The target is an NAD(P)H-dependent oxidoreductase from a Chloroflexia bacterium, possibly just one domain of it.

Target sequence: MVTVYRVAGIVGSLRAGSYNRALFRAAVSLLPERLQIVEAPILDVPLFNQDVEDAGDPPAVAGMRQAIESADGVLIFCPEYNAGIPGVLKNALDWASRAHDRQRVLSEKPVGIMGASDGRFGTMRSQLGMRALLSHLGMRMMPKPDVMIAQVETLVDDHGNLTDEKTRERIRDHLVAFHRWIDVFATAEPGKE

Starting binder: GLQDIFDEINYYYENPEEFTDQNKEDILDATAKYFDENGVDDDEQDKIKHEMFDLFLYIILHR

Folding the sequences together gives this model.
């Protein structure tokens, strides 16, 4: 009756206390009724090495790729290190971008980005780079609304949870928009298997 | 002021091949200084940041 879309969530940092982990938790708590997030974990994804790929995808890579393949869309929780995309996140996307038996799990997949940092401009710089990368990979980048959370240390409680209501409203609006974004592509090509 | 900041961004909008990472950082630094010196509230800062993001994205994708 009502279409529920599954989203693969990629948290672009490994440490448990990261602000982008907190952003992910907030997104999960604010999901609209018809959207679900399942994390595509990157913790155990090794550095990309074609010798490793030639021997067969490591289990963590295979698991991440399967989570993306089975998802209706991808949400990336993108930190910013050195004005750019974090290395661990870039590495995960490099693995996910590989074609296996002509299968490209990222191509044409709807994608949204959120980011949080303690800087003045949030993750603006890394998101600018990320949009160029995702476009190159052929993903369906949602153009609006943006979530670039600045000075995030002022927006979390003593437990590290994002509690600022204006910030939570922007996250909620992004998730609602992302459900609509996925729906555009899911309904435009009827009969697809 | 703010007008001067956006005049510079608009120059790069019309001349995207001239835009560098250093130009971006200089503009962001000037913007942060403007926010501090003028006591710009959070909602207005957010609006300005999102406008800058859209313009920067256009410039980067067309250079």
């Amino acid at each position: 009756m009502v279409t529920v879309y599954r989203v693969a969530g990629i948290v672009g940092s490994l440490r448990a206390g990261s602000y982008n982990r907190a952003l992910f938790r907030a997104a999960v708590s604010l999901l609209p009724e018809r959207l679900q997030i399942v994390e595509a974990p990157i913790l155990d994804v090794p550095l990309f090495n074609q010798d490793v790929e030639d021997a067969g995808d490591p289990p963590a890579v295979a698991g991440m790729r399967q989570a993306i393949e089975s998802a209706d869309g991808v949400l990336i929780f993108c930190p910013e290190y050195n004005a750019g995309i974090p290395g661990v996140l870039k590495n995960a996307l490099d693995w996910a971008s590989r074609a296996h038996d002509r299968q490209r799990v990222l191509s044409e997949k709807p994608v949204g980005i959120m980011g949080a940092s303690d800087g003045r401009f949030g993750t603006m710089r890394s998101q600018l780079g990320m949009r160029a990368l995702l476009s190159h990979l052929g993903m369906r980048m949602m153009p609006k609304p943006d979530v670039m959370i600045a000075q995030v240390e002022t927006l979390v409680d003593d437990h590290g949870n994002l509690t600022d209501e204006k910030t939570r409203e922007r996250i909620r609006d992004h998730l609602v928009a992302f459900h609509r974004w996925i729906d555009v592509f899911a309904t435009a090509e009827p009969g697809k298997e | 002021g703010l007008q001067d900041i956006f005049d510079e961004i608009n120059y790069y909008y019309e001349n995207p091949e001239e835009f560098t990472d250093q130009n971006k950082e200089d503009i962001l630094d000037a913007t942060a200084k403007y926010f501090d010196e003028n006591g710009v509230d959070d909602d207005e800062q957010d609006k300005i940041k999102h406008e800058m993001f859209d313009l920067f994205l256009y410039i980067i994708l067309h250079r």

The site combines a helical surface (Met124, Arg125, Leu128, Arg131) with nearby loops (Arg120, Phe121, Lys144, Asp146), a strand (Met148) and another helix (Lys166, Arg170). The binder meets it with its second and third helices. Below, residues numbered above 100 belong to the target and all others to the binder.

Every structure and ranking here is computed, not measured. The starting binder is our initial lead.

## Trial 1: Leu28 and Phe35

What happens with Leu28 to Val and Phe35 to Tyr?

Prediction: The variant ranks about level with the current lead and is not kept. Val28 still packs against Phe121 and Arg125, while Tyr35 rests on Phe121, which Phe35 only grazes. Lys49 trades its backbone hydrogen bond from Arg120 to Met148.

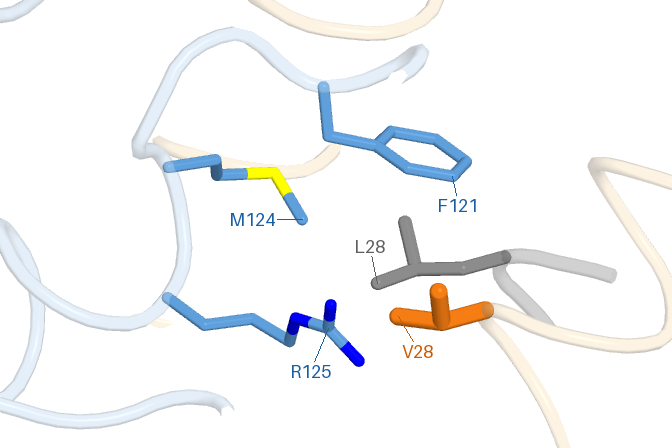
Leu28 to Val near Phe121, Met124 and Arg125, with the old side chain gray, the new one orange and target residues blue. Only one of the repeated predictions is pictured each time, with dashes for its possible hydrogen bonds; some don't hold up in repeat predictions, and the text doesn't count them.

## Trial 2: Leu57

How does Leu57 to Asp fare?

Prediction: It ranks far lower. Leu57 lies against Leu128 and Arg131, and the variant has no reliable docked position. Despite the nearby arginine, a short, charged side chain is probably a poor substitute for this hydrophobic packing.

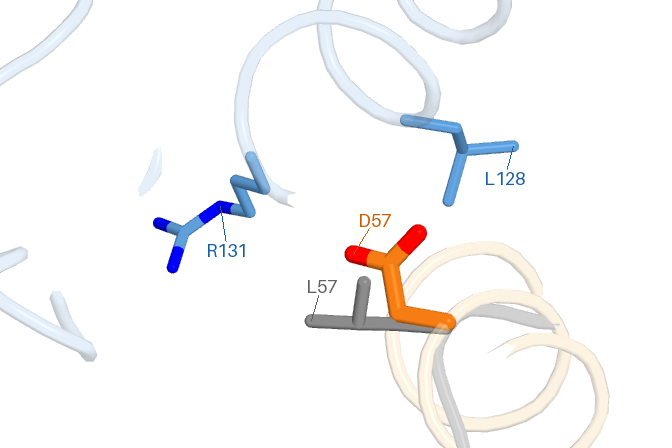
Leu57 to Asp, overlaid on the earlier pose beside Leu128 and Arg131.

## Trial 3: Gln45 and Lys49

What about Gln45 to Tyr with Lys49 to Asp?

Prediction: The pair ranks much lower. Gln45 only brushes Arg120, whereas Lys49 hydrogen-bonds to its backbone and packs against Phe121. The variant's placement is uncertain, and either the added bulk or the reversed charge could be responsible.

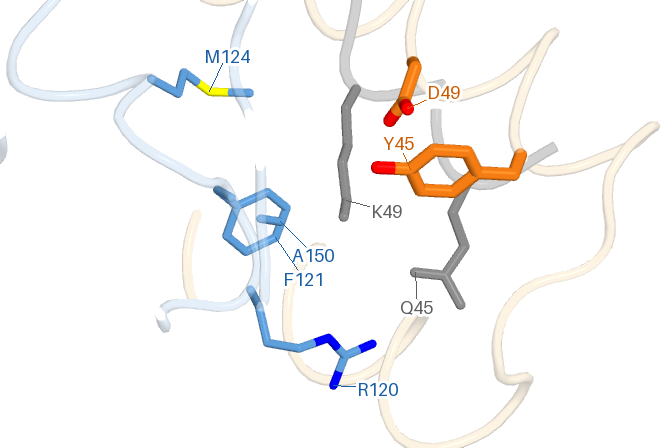
Lys49 to Asp and Gln45 to Tyr, overlaid on the earlier pose near Arg120 and Phe121.

## Trial 4: Phe35, Asp46 and Lys49

Where do Phe35 to Trp, Asp46 to Tyr and Lys49 to Ser leave the design?

Prediction: It ranks far lower, with no dependable pose. The mutations enlarge a residue beside Arg120 and Phe121, remove Asp46's salt bridge to Arg170 and shorten Lys49. Their effects cannot be separated.

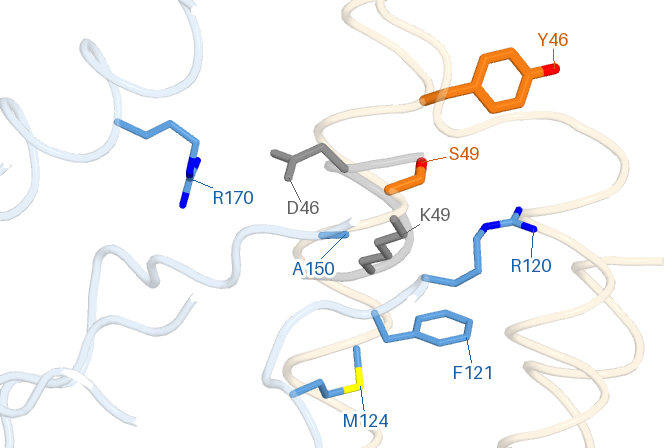
Lys49 to Ser and Asp46 to Tyr, overlaid on the earlier pose near Arg120, Phe121 and Arg170.

## Trial 5: Asp43, Lys49 and His50

What comes of Asp43 to Ala, Lys49 to Gln and His50 to Ala?

Prediction: The ranking is essentially unchanged, and the current lead stays. Ala43 gives up the salt bridge to Lys166, and Ala50 loses the histidine's bond to Asp146. Gln49 hydrogen-bonds to the backbones of Phe121 and Met148, so gains and losses may cancel.

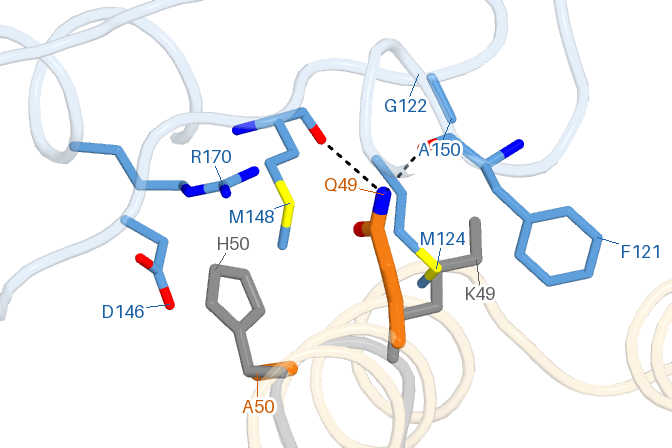
Lys49 to Gln and His50 to Ala near Phe121, Asp146 and Met148.

## Trial 6: Ala32, Asp43 and Asp54

How do Ala32 to Thr, Asp43 to Tyr and Asp54 to Glu do together?

Prediction: They rank lower. In the current lead, Ala32 sits against Phe121, while Asp43 and Asp54 pair with Lys166 and Lys144. The variant cannot be placed with confidence, leaving the cause open.

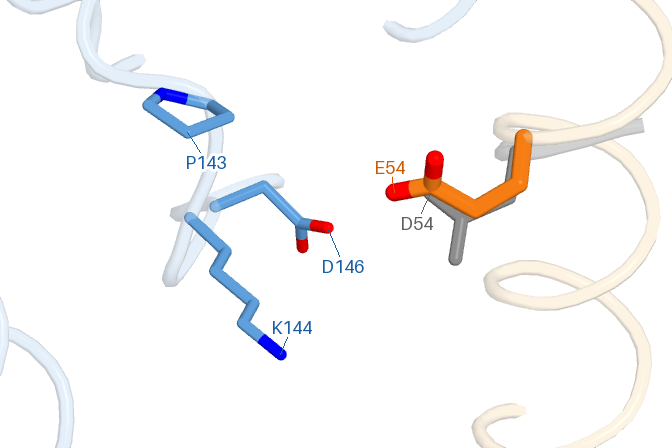
Asp54 to Glu near Lys144 and Asp146.

## Trial 7: Phe56

What does Phe56 to Pro do?

Prediction: The design ranks lower. Phe56 packs against Met124 and Leu128, but the variant docks differently, with Pro56 just skimming Lys144. Proline removes the aromatic ring and probably disturbs the third helix too.

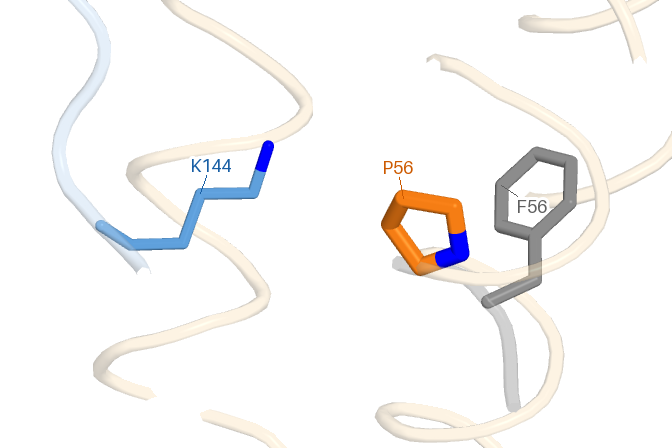
Phe56 to Pro near Lys144, with the old binder overlaid on the new pose.

## Trial 8: Leu28 and Asp43

What if Leu28 to Val comes with Asp43 to Glu?

Prediction: The variant ranks much the same and is set aside. Valine again holds the contacts with Phe121 and Arg125. Glu43 loses the Lys166 salt bridge, perhaps offset by Phe35 settling against Arg120 and Phe121.

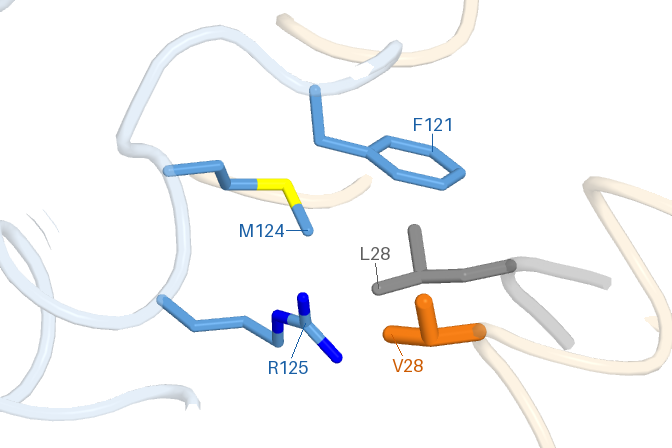
Leu28 to Val beside Phe121, Met124 and Arg125.

## Trial 9: Glu25, Ala32 and Leu61

What follows from Glu25 to Ile, Ala32 to Gln and Leu61 to Tyr?

Prediction: This trio ranks far lower, with no trustworthy pose. Isoleucine cannot make Glu25's salt bridge to Arg125, and larger residues replace those touching Phe121 and Ala132. Any of the three could matter.

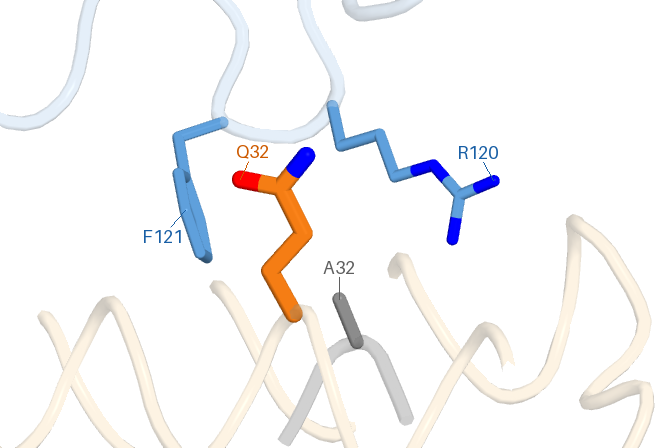
Ala32 to Gln near Arg120 and Phe121.

## Trial 10: Ala32

How does Ala32 to Glu fare alone?

Prediction: It ranks much lower. Alanine fits against Phe121, whereas the glutamate variant finds no convincing placement. Threonine and glutamine here also appear in lower-ranking designs, suggesting little room beside the target's ring.

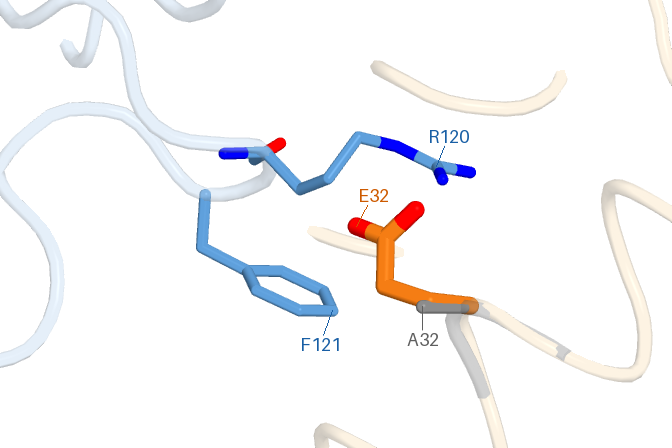
Ala32 to Glu, overlaid on the earlier pose near Arg120 and Phe121.

## Trial 11: His50

What is the effect of His50 to Ser?

Prediction: The variant ranks far higher and becomes the current lead. His50 packs against Asp146 and Met148 and bonds to the Asp146 backbone. Ser50 instead hydrogen-bonds to both Lys144 and Asp146. A compact hydroxyl seems to suit this charged spot, and the alanine in trial 5 could offer no such bonds.

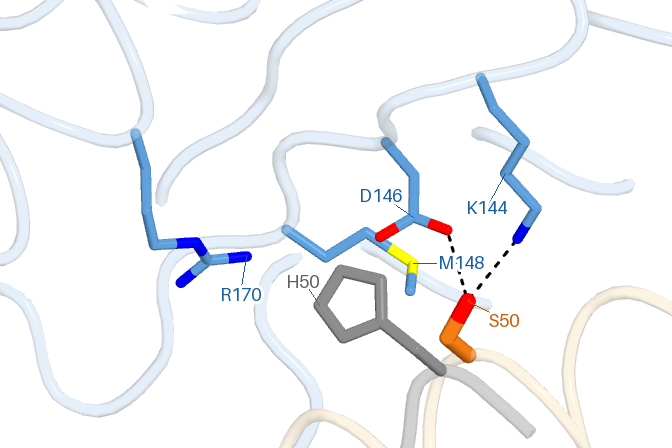
His50 to Ser near Lys144, Asp146 and Met148.

## Trial 12: Leu28

Where does Leu28 to Phe land?

Prediction: It ranks lower. The ring keeps Phe121 and Arg125 and adds Met124, but Phe56 loses Met124 and Ser50 loses its bond to Asp146. With valine apparently tolerated here, the extra bulk may be shifting the binder.

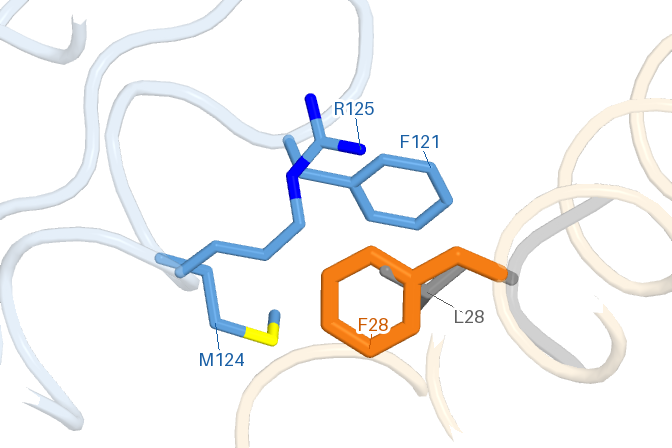
Leu28 to Phe beside Phe121, Met124 and Arg125.

## Trial 13: Asp46

What changes with Asp46 to Glu?

Prediction: The design ranks lower. Glu46 retains the salt bridge to Arg170 and also packs against it, so the contacts do not explain the drop.

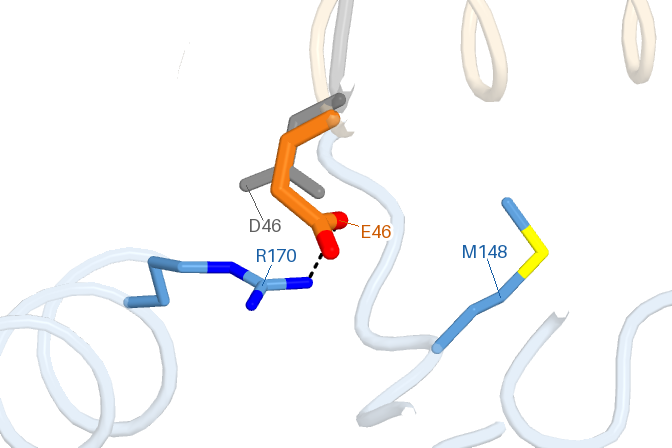
Asp46 to Glu near Met148 and Arg170.

## Trial 14: Asn23 and Lys49

What about Asn23 to Asp with Lys49 to Ser?

Prediction: The pair ranks higher and is carried forward. Neither residue at 23 makes lasting target contact. Ser49 gives up lysine's bond to the Arg120 backbone and only grazes Phe121, Met124 and Met148, while Leu28 gains Met124. A more negative binder may suit this arginine-rich site, though neither mutation is tested alone.

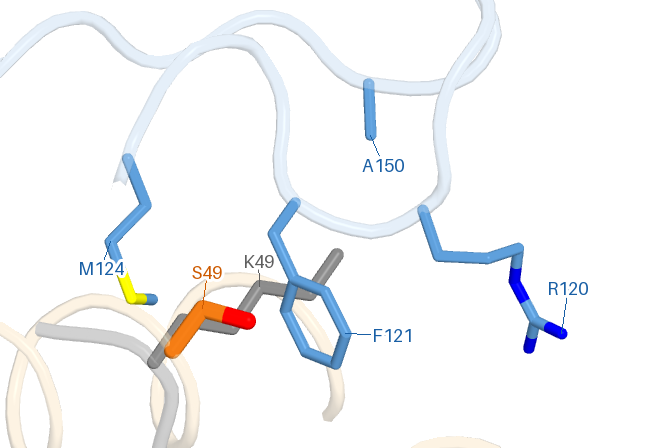
Lys49 to Ser near Arg120, Phe121 and Met124.

## Trial 15: Lys24, Asp42 and Asp46

How do Lys24 to Leu, Asp42 to Glu and Asp46 to Tyr perform?

Prediction: Together they rank higher, giving a new current lead. Tyr46 swaps the Arg170 salt bridge for packing against that arginine and hydrogen bonds to the Asp146 and Met148 backbones. Glu42, reaching further than Asp42, now pairs with Arg170, as does Asp43. Leu24 remains peripheral, and the credit cannot be divided.

Tyr46 and Ser49 both appear in trial 4, so Trp35 or the different background may explain that earlier fall.

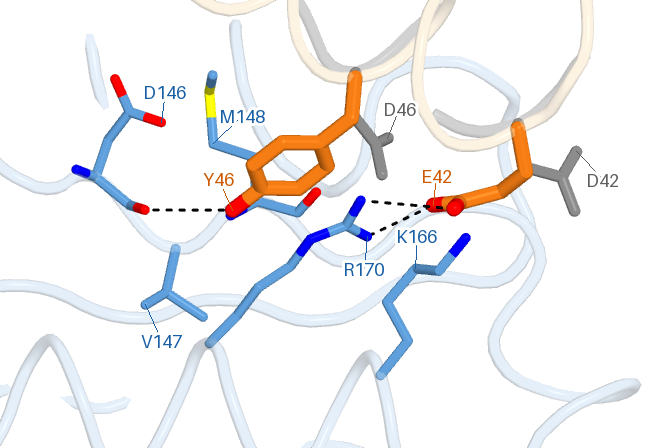
Asp46 to Tyr and Asp42 to Glu near Asp146, Met148 and Arg170.

## Trial 16: Asp43

What does Asp43 to Gln do?

Prediction: It ranks lower. Neutral Gln43 loses the Arg170 salt bridge, and Tyr46 loses its bond to Met148. Alanine here seemed tolerable in trial 5, so the charge may matter more now that it pairs with Arg170.

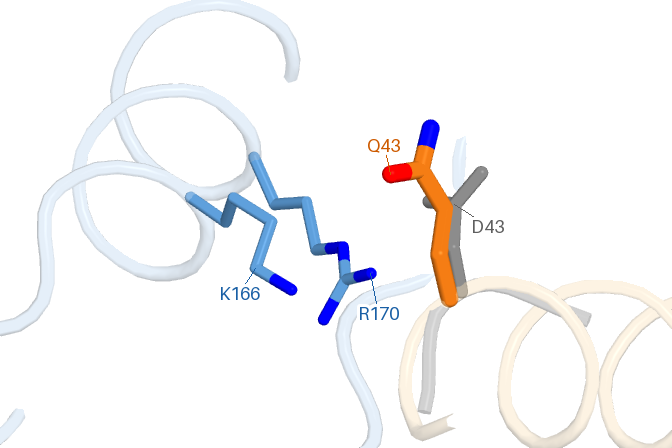
Asp43 to Gln near Lys166 and Arg170.

## What this target wants

The best design comes from trial 15 and ranks far higher than the start, with a confidently predicted interface. It carries Asp23, Leu24, Glu42, Tyr46, Ser49 and Ser50.

Final binder: GLQDIFDEINYYYENPEEFTDQDLEDILDATAKYFDENGVDEDEQYKISSEMFDLFLYIILHR

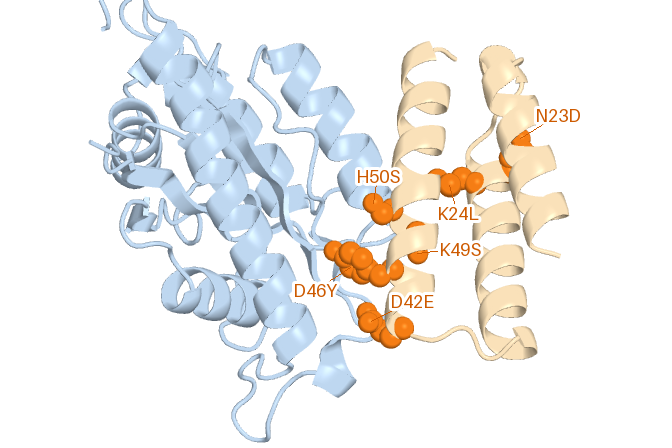
The final complex, with the target pale blue, the binder pale orange and changed side chains as orange spheres.

The predictions favor a hydrophobic center, with the binder's Phe53, Phe56, Leu57 and Ile60 covering the target's Leu128 and its neighbors. Beside Phe121, they favor a small residue at 32 and a modest aliphatic one at 28.

Around that center, the best model pairs binder acids with target bases: Glu25 with Arg125, Asp36 with Arg120, Asp54 with Lys144, and Glu42 and Asp43 with Arg170. Serine at 50, bonding to Lys144 and Asp146, is the clearest single gain. Tyr46, bonding to the target's backbone, and the small Ser49 are favored in combination with other mutations.

The predictions argue against aspartate at 57, proline at 56, extra bulk at 28 or 32, glutamate at 46, and removing the charge at 43 once it pairs with Arg170.